The surface this nanobody covers is a patch of helices and neighbouring loops, hydrophobic in the middle and charged around the edges. It belongs to an archaeal 6-hydroxymethyl-7,8-dihydropterin pyrophosphokinase, possibly just one domain of it. No experiment stands behind the structures or outcomes here; all are predictions.

The target: MKWEEWVVWYNRIKDALNYSIVDDSSAATLLSTLIKDKALDLERLRTVIEGKDVIVFGAGPSLLESLSSICSSDPSTHARIRSRFVFIAADGASRALIEHGIRPDVVVTDLDGDHEYLLCADALGSIMVVHAHGDNINLIKFLVPLLRNIICTTQVRPLHNVHNFGGFTDGDRAVFIADAMGARSITLAGMDLGSVIGQYSKPKPYPVNSSVKVVKMKFAKQLLEHLASQTNARLYNLSPSSIEGFTNIAYEDLLQIKD

The starting nanobody: QVQLQESGGGLVQAGGSLRLSCTASGRTFSLKVMGWFRQAPGKEREFVATVFLKPGFKDYADSVKGRFTISRDNAKNTVYLQMNSLKPEDTAVYYCAATGGYPRRDAEDFQYWGQGTQVTVSS

A model of the two together, with the target as the first chain:
């Protein structure tokens, strides 16, 4: 998504959730300063994604069912899935993949997940796409110096080493990244987009639905439906969610997606 | 602070198997990754396999995938390398390595090393 189009979405999100453009801009500037010229060239990310079939794993309640289906396949089917698909994990989904013995190719995160699993993914060679916003400045200061395979994003005006592909939550932002890098197809897993909090989401002190989460998931759905109206990528969904422009499929259909 | 003791090296014919062991002692609670490197004469020390002790993720060099298996016994602070379908090019001194950090596959990222055990694969 181009900046001129994204800024309209950002203003709607900012106003609905009371975000500070000043705080978001400060976070982007901090990330730019900390990373200097250490960031990976975007071509590293494009080489992984361009022309490929991508699965984006969100941390929604259905995530474990999807991983269980992939991991319990016969060895030949499992190997074909791993060789054909690029695995992009949004935030807490990276922990779930690693616990199932799967290295994500790309991790999309605002750093609020389990730090040991983020550092493990980086050490294993995952490309870490780190997002700056007003609420993660302290995490950026602490964790970014420890990361070696980093590409940076922001939700405000991009800088020379901090990009903006569009997208809001880690899950929908991962889809926008895959599209911007030229994925041939994008399949969603664990992208439930509901009020129910998945096991791999951030811990909550109580099991009540949050009105903030409901607002965030509404924007995520709208952004994904907007992307679907503009992309040339084929779009599929393993999750129980209904997203206009995404074709709901079963696990058994993954290898039948056209090359 | 951490000592590593290897065992299980030796001479074996091509196609054969060996099992290496490495036991860690001392301040082992600080360790996060244990594994194996090897060094053939005239070559640099190269990555073979590691296991991240939490969550148990196993990483292998391409040259050994499907033939070698790393495993661990946390109660004994021991890692094992089961080496099957051995080839003459697997001949090397095998070193146990450990660290409290999150290493890549580089030997420089590892803090603690064993003395090495010779593995010789004859044709």
């Amino acid at each position: 998504m181009k900046w001129e189009e994204w800024v309209v979405w950002y203003n709607r999100i900012k106003d609905a959730l009371n975000y500070s453009i000043v705080d978001d801009s400060s976070a982007a500037t901090l990330l730019s300063t900390l990373i200097k010229d250490k960031a990976l060239d975007l071509e590293r990310l494009r080489t992984v994604i361009e022309g490929k079939d991508v699965i984006v794993f969100g941390a929604g309640p259905s995530l474990l069912e999807s991983l269980s289906s992939i991991c319990s396949s016969d060895p030949s089917t499992h190997a074909r899935i791993r060789s054909r698909f690029v695995f992009i994990a949004a935030d807490g989904a990276s922990r779930a993949l690693i616990e199932h013995g799967i290295r994500p190719d790309v991790v999309v995160t605002d750093l609020d997940g389990d730090h040991e699993y983020l550092l493990c993914a980086d050490a294993l060679g995952s490309i870490m796409v780190v997002h700056a916003h007003g609420d993660n400045i302290n995490l950026i200061k602490f964790l970014v110096p420890l990361l070696r395979n980093i590409i940076c994003t922001t939700q405000v005006r991009p800088l020379h080493n901090v990009h903006n592909f569009g997208g809001f939550t880690d899950g929908d932002r991962a889809v926008f990244i895959a599209d911007a890098m030229g994925a041939r197809s994008i399949t969603l897993a664990g992208m439930d987009l509901g009020s129910v909090i998945g096991q791999y989401s951030k811990p909550k002190p109580y099991p009540v639905n949050s009105s903030v989460k409901v607002v965030k998931m509404k924007f995520a759905k709208q952004l994904l439906e907007h992307l679907a109206s503009q992309t040339n990528a084929r779009l599929y969904n393993l999750s129980p969610s209904s997203i206009e422009g995404f074709t709901n499929i079963a696990y058994e259909d993954l290898l039948q997606i056209k090359d | 602070q951490v000592q590593l003791q290897e065992s299980g090296g030796g001479l074996v014919q091509a196609g054969g198997s060996l099992r290496l062991s490495c036991t860690a002692s001392g301040r082992t609670f600080s360790l996060k990754v244990m594994g194996w490197f090897r060094q053939a004469p005239g070559k640099e020390r190269e990555f073979v396999a590691t296991v991240f002790l939490k969550p148990g993720f196993k990483d292998y060099a391409d040259s050994v995938k499907g033939r070698f298996t790393i495993s661990r016994d946390n109660a004994k602070n021991t890692v094992y390398l089961q080496m099957n379908s051995l080839k003459p090019e697997d001949t090397a001194v095998y070193y146990c390595a450990a660290t409290g950090g999150y290493p890549r596959r580089d030997a420089e990222d590892f803090q603690y090393w064993g003395q090495g055990t010779q593995v010789t694969v004859s044709s």

Numbering runs sequentially along each chain, with no antibody scheme. The binder's CDR2 lies over the target's Ile98, Tyr117, Cys120, Ala123 and Leu124, while CDR3 reaches toward Leu119 and Arg148. The binder's Lys32 and Lys54 form salt bridges with the target's Glu116. Each mutant is built on the running best and compared with it.

## Y102K and P103I

The mutant carrying Y102K and P103I shows a large loss in predicted affinity. In CDR3, the binder's Tyr102 rests against the target's Glu116 and Leu119 and makes a backbone hydrogen bond to Arg148, while Pro103 grazes Ala123 and Arg148. The mutant cannot be placed reliably on the target, so its contacts are unknown. It gives up both an aromatic ring and a proline that may hold the loop in shape, and either could matter.

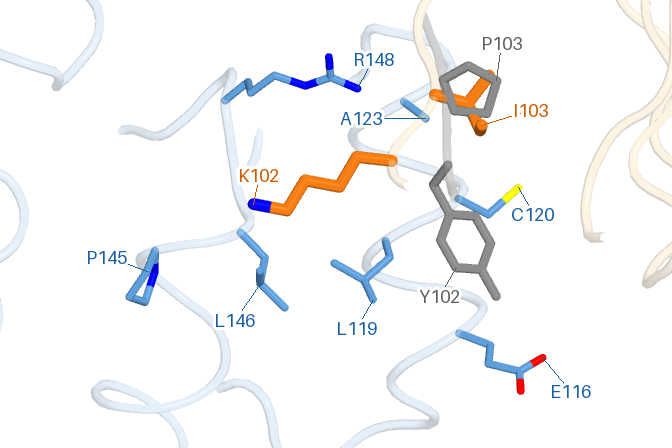
Y102K and P103I laid onto the earlier pose near the target's Glu116, Leu119 and Arg148, with old side chains gray, new ones orange and target residues blue. Dashes in these pictures mark polar contacts in a single prediction; the discussion ignores those that don't recur across predictions.

## Y102V

With Y102V, modelled engagement of the target wanes sharply. Again no dependable pose emerges, though Pro103 is untouched. Valine is hydrophobic but short, and probably cannot cover Glu116 and Leu119 as the tyrosine ring does.

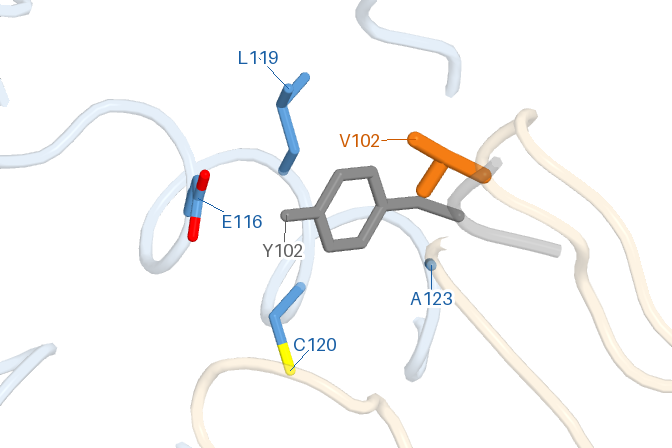
Y102V beside the target's Glu116, Leu119, Cys120 and Ala123.

## Y102M and P103D

Binding after Y102M and P103D is predicted to be much weaker. Methionine offers length without a flat ring, and aspartate could in principle pair with the target's Arg148, but the placement is too uncertain to show either making contact. Their effects cannot be separated.

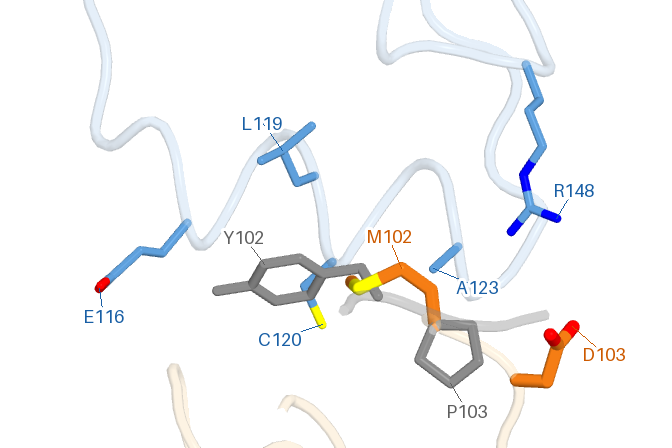
Y102M and P103D near the target's Glu116, Leu119, Ala123 and Arg148.

## F57T

If the binder takes on F57T, its engagement will likely be badly impaired. Phe57, in CDR2, lies against the target's Ile98, Gly101, Ile102, Arg103 and Leu124, bridging helix and loop. Small, polar threonine presumably leaves much of that surface uncovered, and the mutant finds no convincing pose.

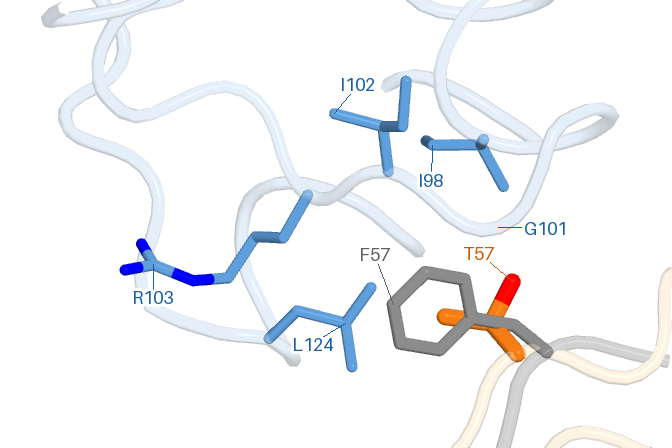
F57T among the target's Ile98, Gly101, Ile102, Arg103 and Leu124.

## D109E

According to the prediction, D109E makes the binder better at holding the target. This CDR3 position forms a salt bridge with the target's Arg148 both before and after. Glutamate keeps the charge and adds a methylene, which may let the pair meet more comfortably. The mutant becomes the running best. In its model, the binder's Tyr102 also hydrogen-bonds to Glu116, and Lys54 pairs with the target's Asp114.

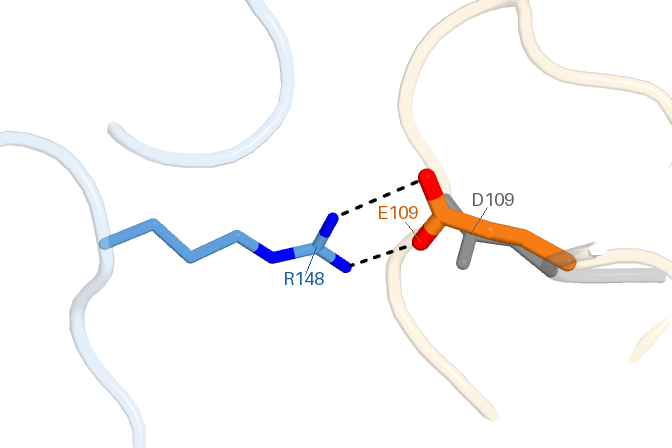
D109E next to the target's Arg148.

## Y102Q

Y102Q brings a steep drop in computed affinity. Glutamine still touches the target's Leu119, but loses tyrosine's packing and hydrogen bond with Glu116 and the backbone bond to Arg148. Elsewhere, the binder's Lys54 leaves Asp114, and its Arg104 gains contact with Ala123 while releasing Asn149. A polar tip is apparently no substitute for the whole tyrosine.

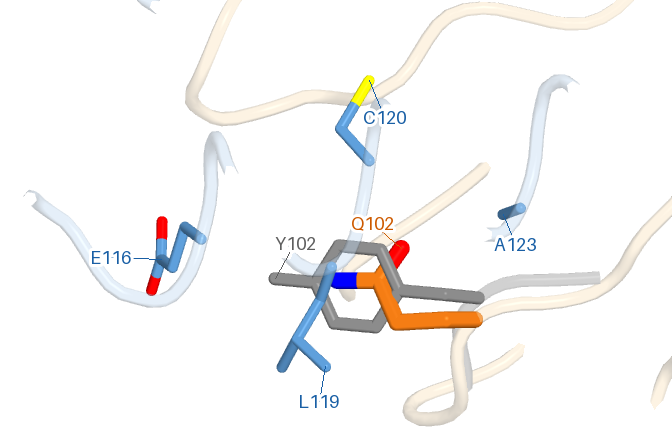
Y102Q beside the target's Glu116, Leu119, Cys120 and Ala123.

## P55F

Under P55F, predicted engagement persists about unchanged. The binder's Pro55, in CDR2, sits against the target's Ile98 and Tyr117, and phenylalanine keeps both while adding Cys120. The binder's Arg104 gains a salt bridge with Asp122 but loses its bond to Asn149, and Lys54 loses its Asp114 bridge and Glu116 packing. These gains and losses may cancel. The running best keeps its proline.

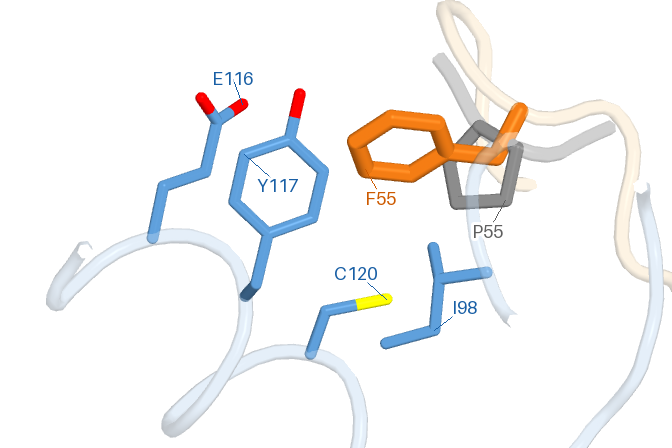
P55F near the target's Ile98, Glu116, Tyr117 and Cys120, with the old binder laid onto the new pose.

## F57L and Y102V

After F57L and Y102V, modelled binding is far weaker. Both aromatic rings give way to smaller aliphatic side chains, and no trustworthy pose remains. Y102V was already very costly alone, so this says little about whether leucine could serve at position 57.

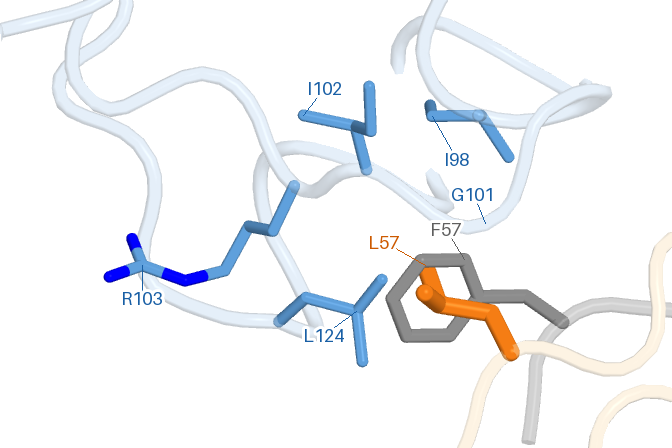
F57L among the target's Ile98, Gly101, Ile102, Arg103 and Leu124.

## F57N

Should the binder acquire F57N, its engagement is expected to suffer severely. Like threonine, asparagine leaves the binder without a well-defined position on the target. Together they suggest that the surface between the target's Ile98 and Leu124 calls for a large nonpolar side chain.

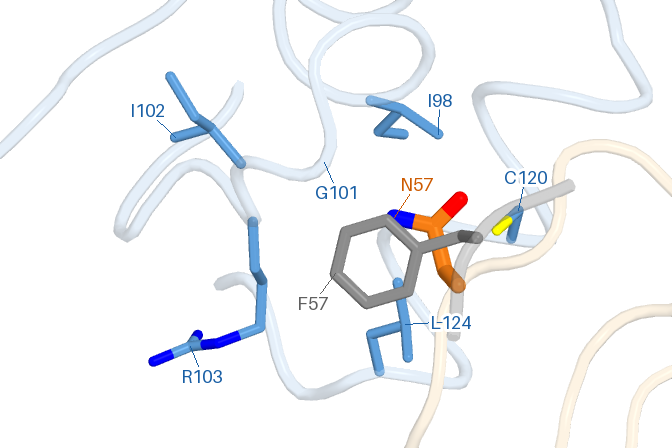
F57N near the target's Ile98, Gly101, Ile102, Arg103 and Leu124.

## P103R

P103R is predicted to make the binder much worse at holding the target. Proline only brushes the target's Ala123 and Arg148, so lost contact hardly explains this, and the mutant yields no reliable pose to inspect. Proline may brace the loop next to Tyr102, or the new positive charge may be repelled by Arg148.

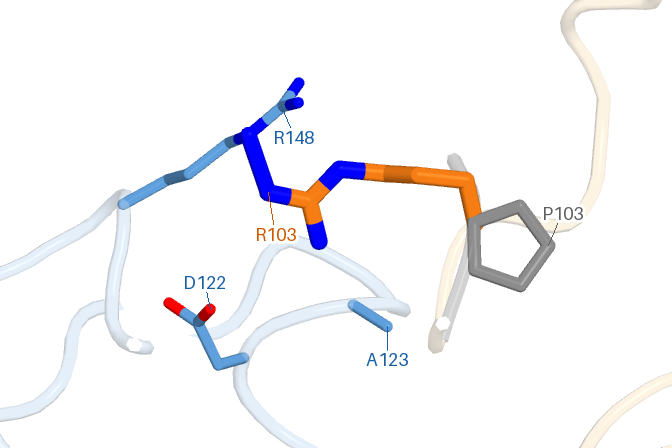
P103R near the target's Asp122, Ala123 and Arg148.

## P55V and Q111D

The mutant with P55V and Q111D shows a gain in predicted affinity. Valine keeps proline's contacts with the target's Ile98 and Tyr117 and adds Glu116 and Cys120, although the binder's Lys54 loses its Asp114 bridge and Tyr102 its packing against Glu116. Position 111, in CDR3, has no lasting target contact with either residue. A snugger fit at 55 is plausible, but neither mutation is tested alone. Both enter the running best.

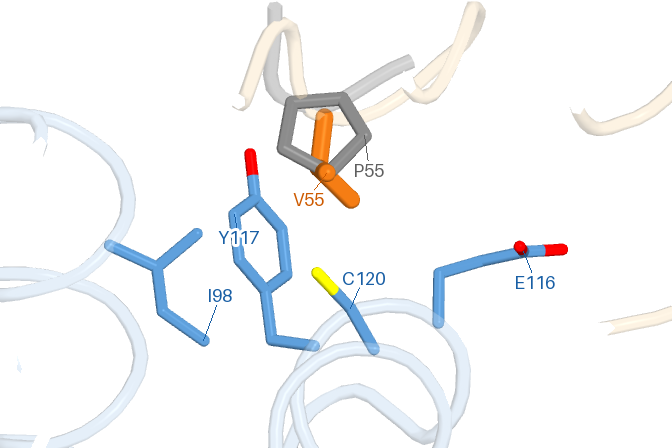
P55V beside the target's Ile98, Glu116, Tyr117 and Cys120.

## K58L

With K58L, computed engagement intensifies. Neither lysine nor leucine at this CDR2 position stays in touch with the target, and the only new contact is between the binder's Tyr102 and the target's Cys120. The contacts offer little explanation, so the effect may be indirect. Leu58 joins the running best.

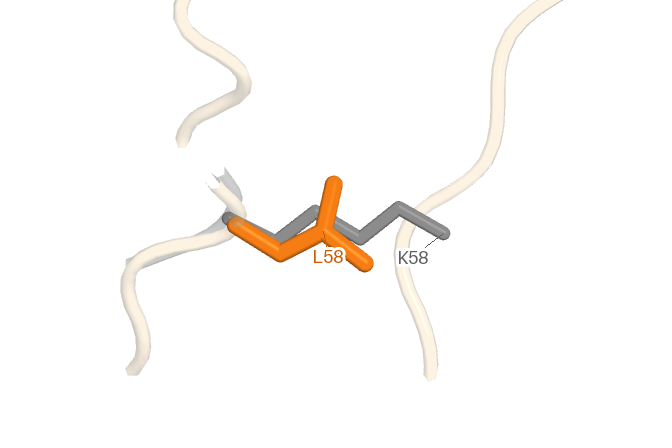
K58L, with no target residue close enough to draw.

## D59G

Binding after D59G is expected to be much weaker. The binder's Asp59, in CDR2, leans against the target's Leu124, and glycine loses that contact. The penalty seems large for so modest a change, so glycine's flexibility may also unsettle the strand carrying Phe57.

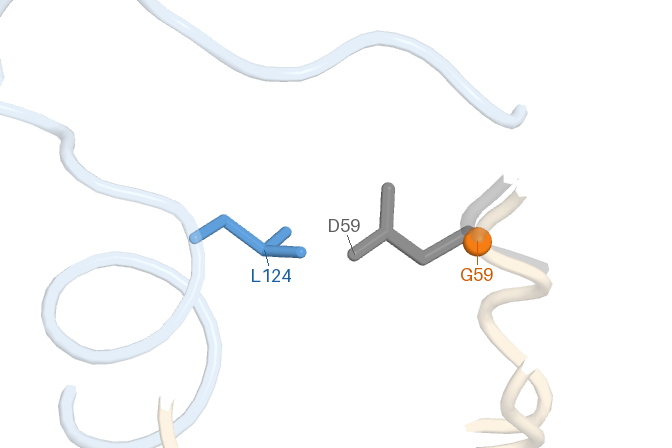
D59G next to the target's Leu124.

## V55F

If the binder takes on V55F, its engagement will likely be greatly impaired. Phenylalanine keeps the target's Ile98, Tyr117 and Cys120 but loses Glu116. The binder's Lys54 trades packing against Glu116 for a salt bridge, Arg104 gains packing and a hydrogen bond at Ala123, and Asp59 comes off Leu124. The bulkier ring may shift how the binder sits. Phenylalanine roughly matched proline earlier, but it now faces valine in a design that has also changed elsewhere. Val55 stays.

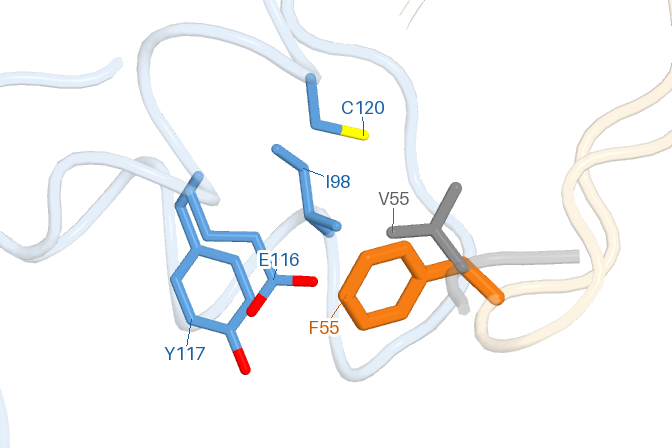
V55F near the target's Ile98, Glu116, Tyr117 and Cys120, with the old binder laid onto the new pose.

## F52Y and R104N

According to the prediction, F52Y with R104N makes the binder worse at holding the target. In CDR2, Tyr52 keeps phenylalanine's contacts with the target's Cys120, Ala123 and Leu124. In CDR3, Arg104 lies against the target's Arg148 despite their like charges and hydrogen-bonds to Asn149, whereas asparagine only skims Ala123 and Arg148. Lost reach may outweigh any relief from repulsion, though a hydroxyl on a nonpolar surface could also be to blame. Neither mutation is kept.

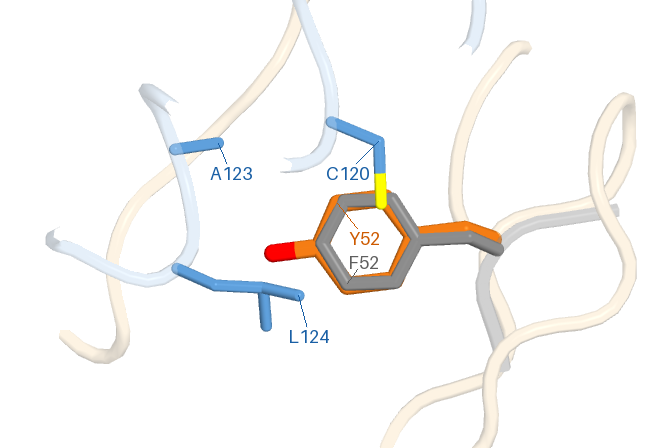
F52Y beside the target's Cys120, Ala123 and Leu124.

## What the target wants

The best design overall carries P55V, K58L, D109E and Q111D. It is predicted to bind far better than the start, and its interface is modelled with confidence.

Its sequence: QVQLQESGGGLVQAGGSLRLSCTASGRTFSLKVMGWFRQAPGKEREFVATVFLKVGFLDYADSVKGRFTISRDNAKNTVYLQMNSLKPEDTAVYYCAATGGYPRRDAEEFDYWGQGTQVTVSS

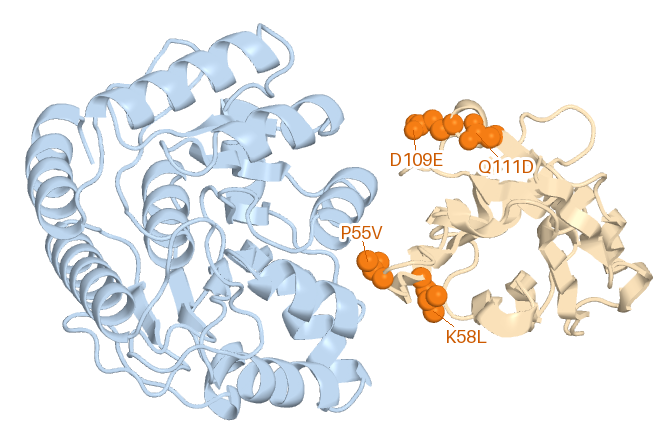
The whole final complex, with the target pale blue, the binder pale orange and side chains that differ from the start as orange spheres.

The predictions favor aromatic anchors on the binder: Phe57 between the target's Ile98 and Leu124, and Tyr102 over Leu119 and Cys120 with its hydroxyl available to Glu116. Next to Tyr117, they prefer compact Val55 to phenylalanine. At the charged edges, they favor Glu109 over aspartate opposite Arg148, while the binder's Lys32, never varied, pairs with Glu116.

Pro103 and Asp59 look worth keeping despite their light contacts, as do Phe52 and Arg104, though these two are only changed together. Leu58 helps in the models without steady contact with the target, and Asp111's own contribution is unknown. The predictions argue against small polar residues at 57, non-aromatic replacements at 102, arginine at 103 and glycine at 59.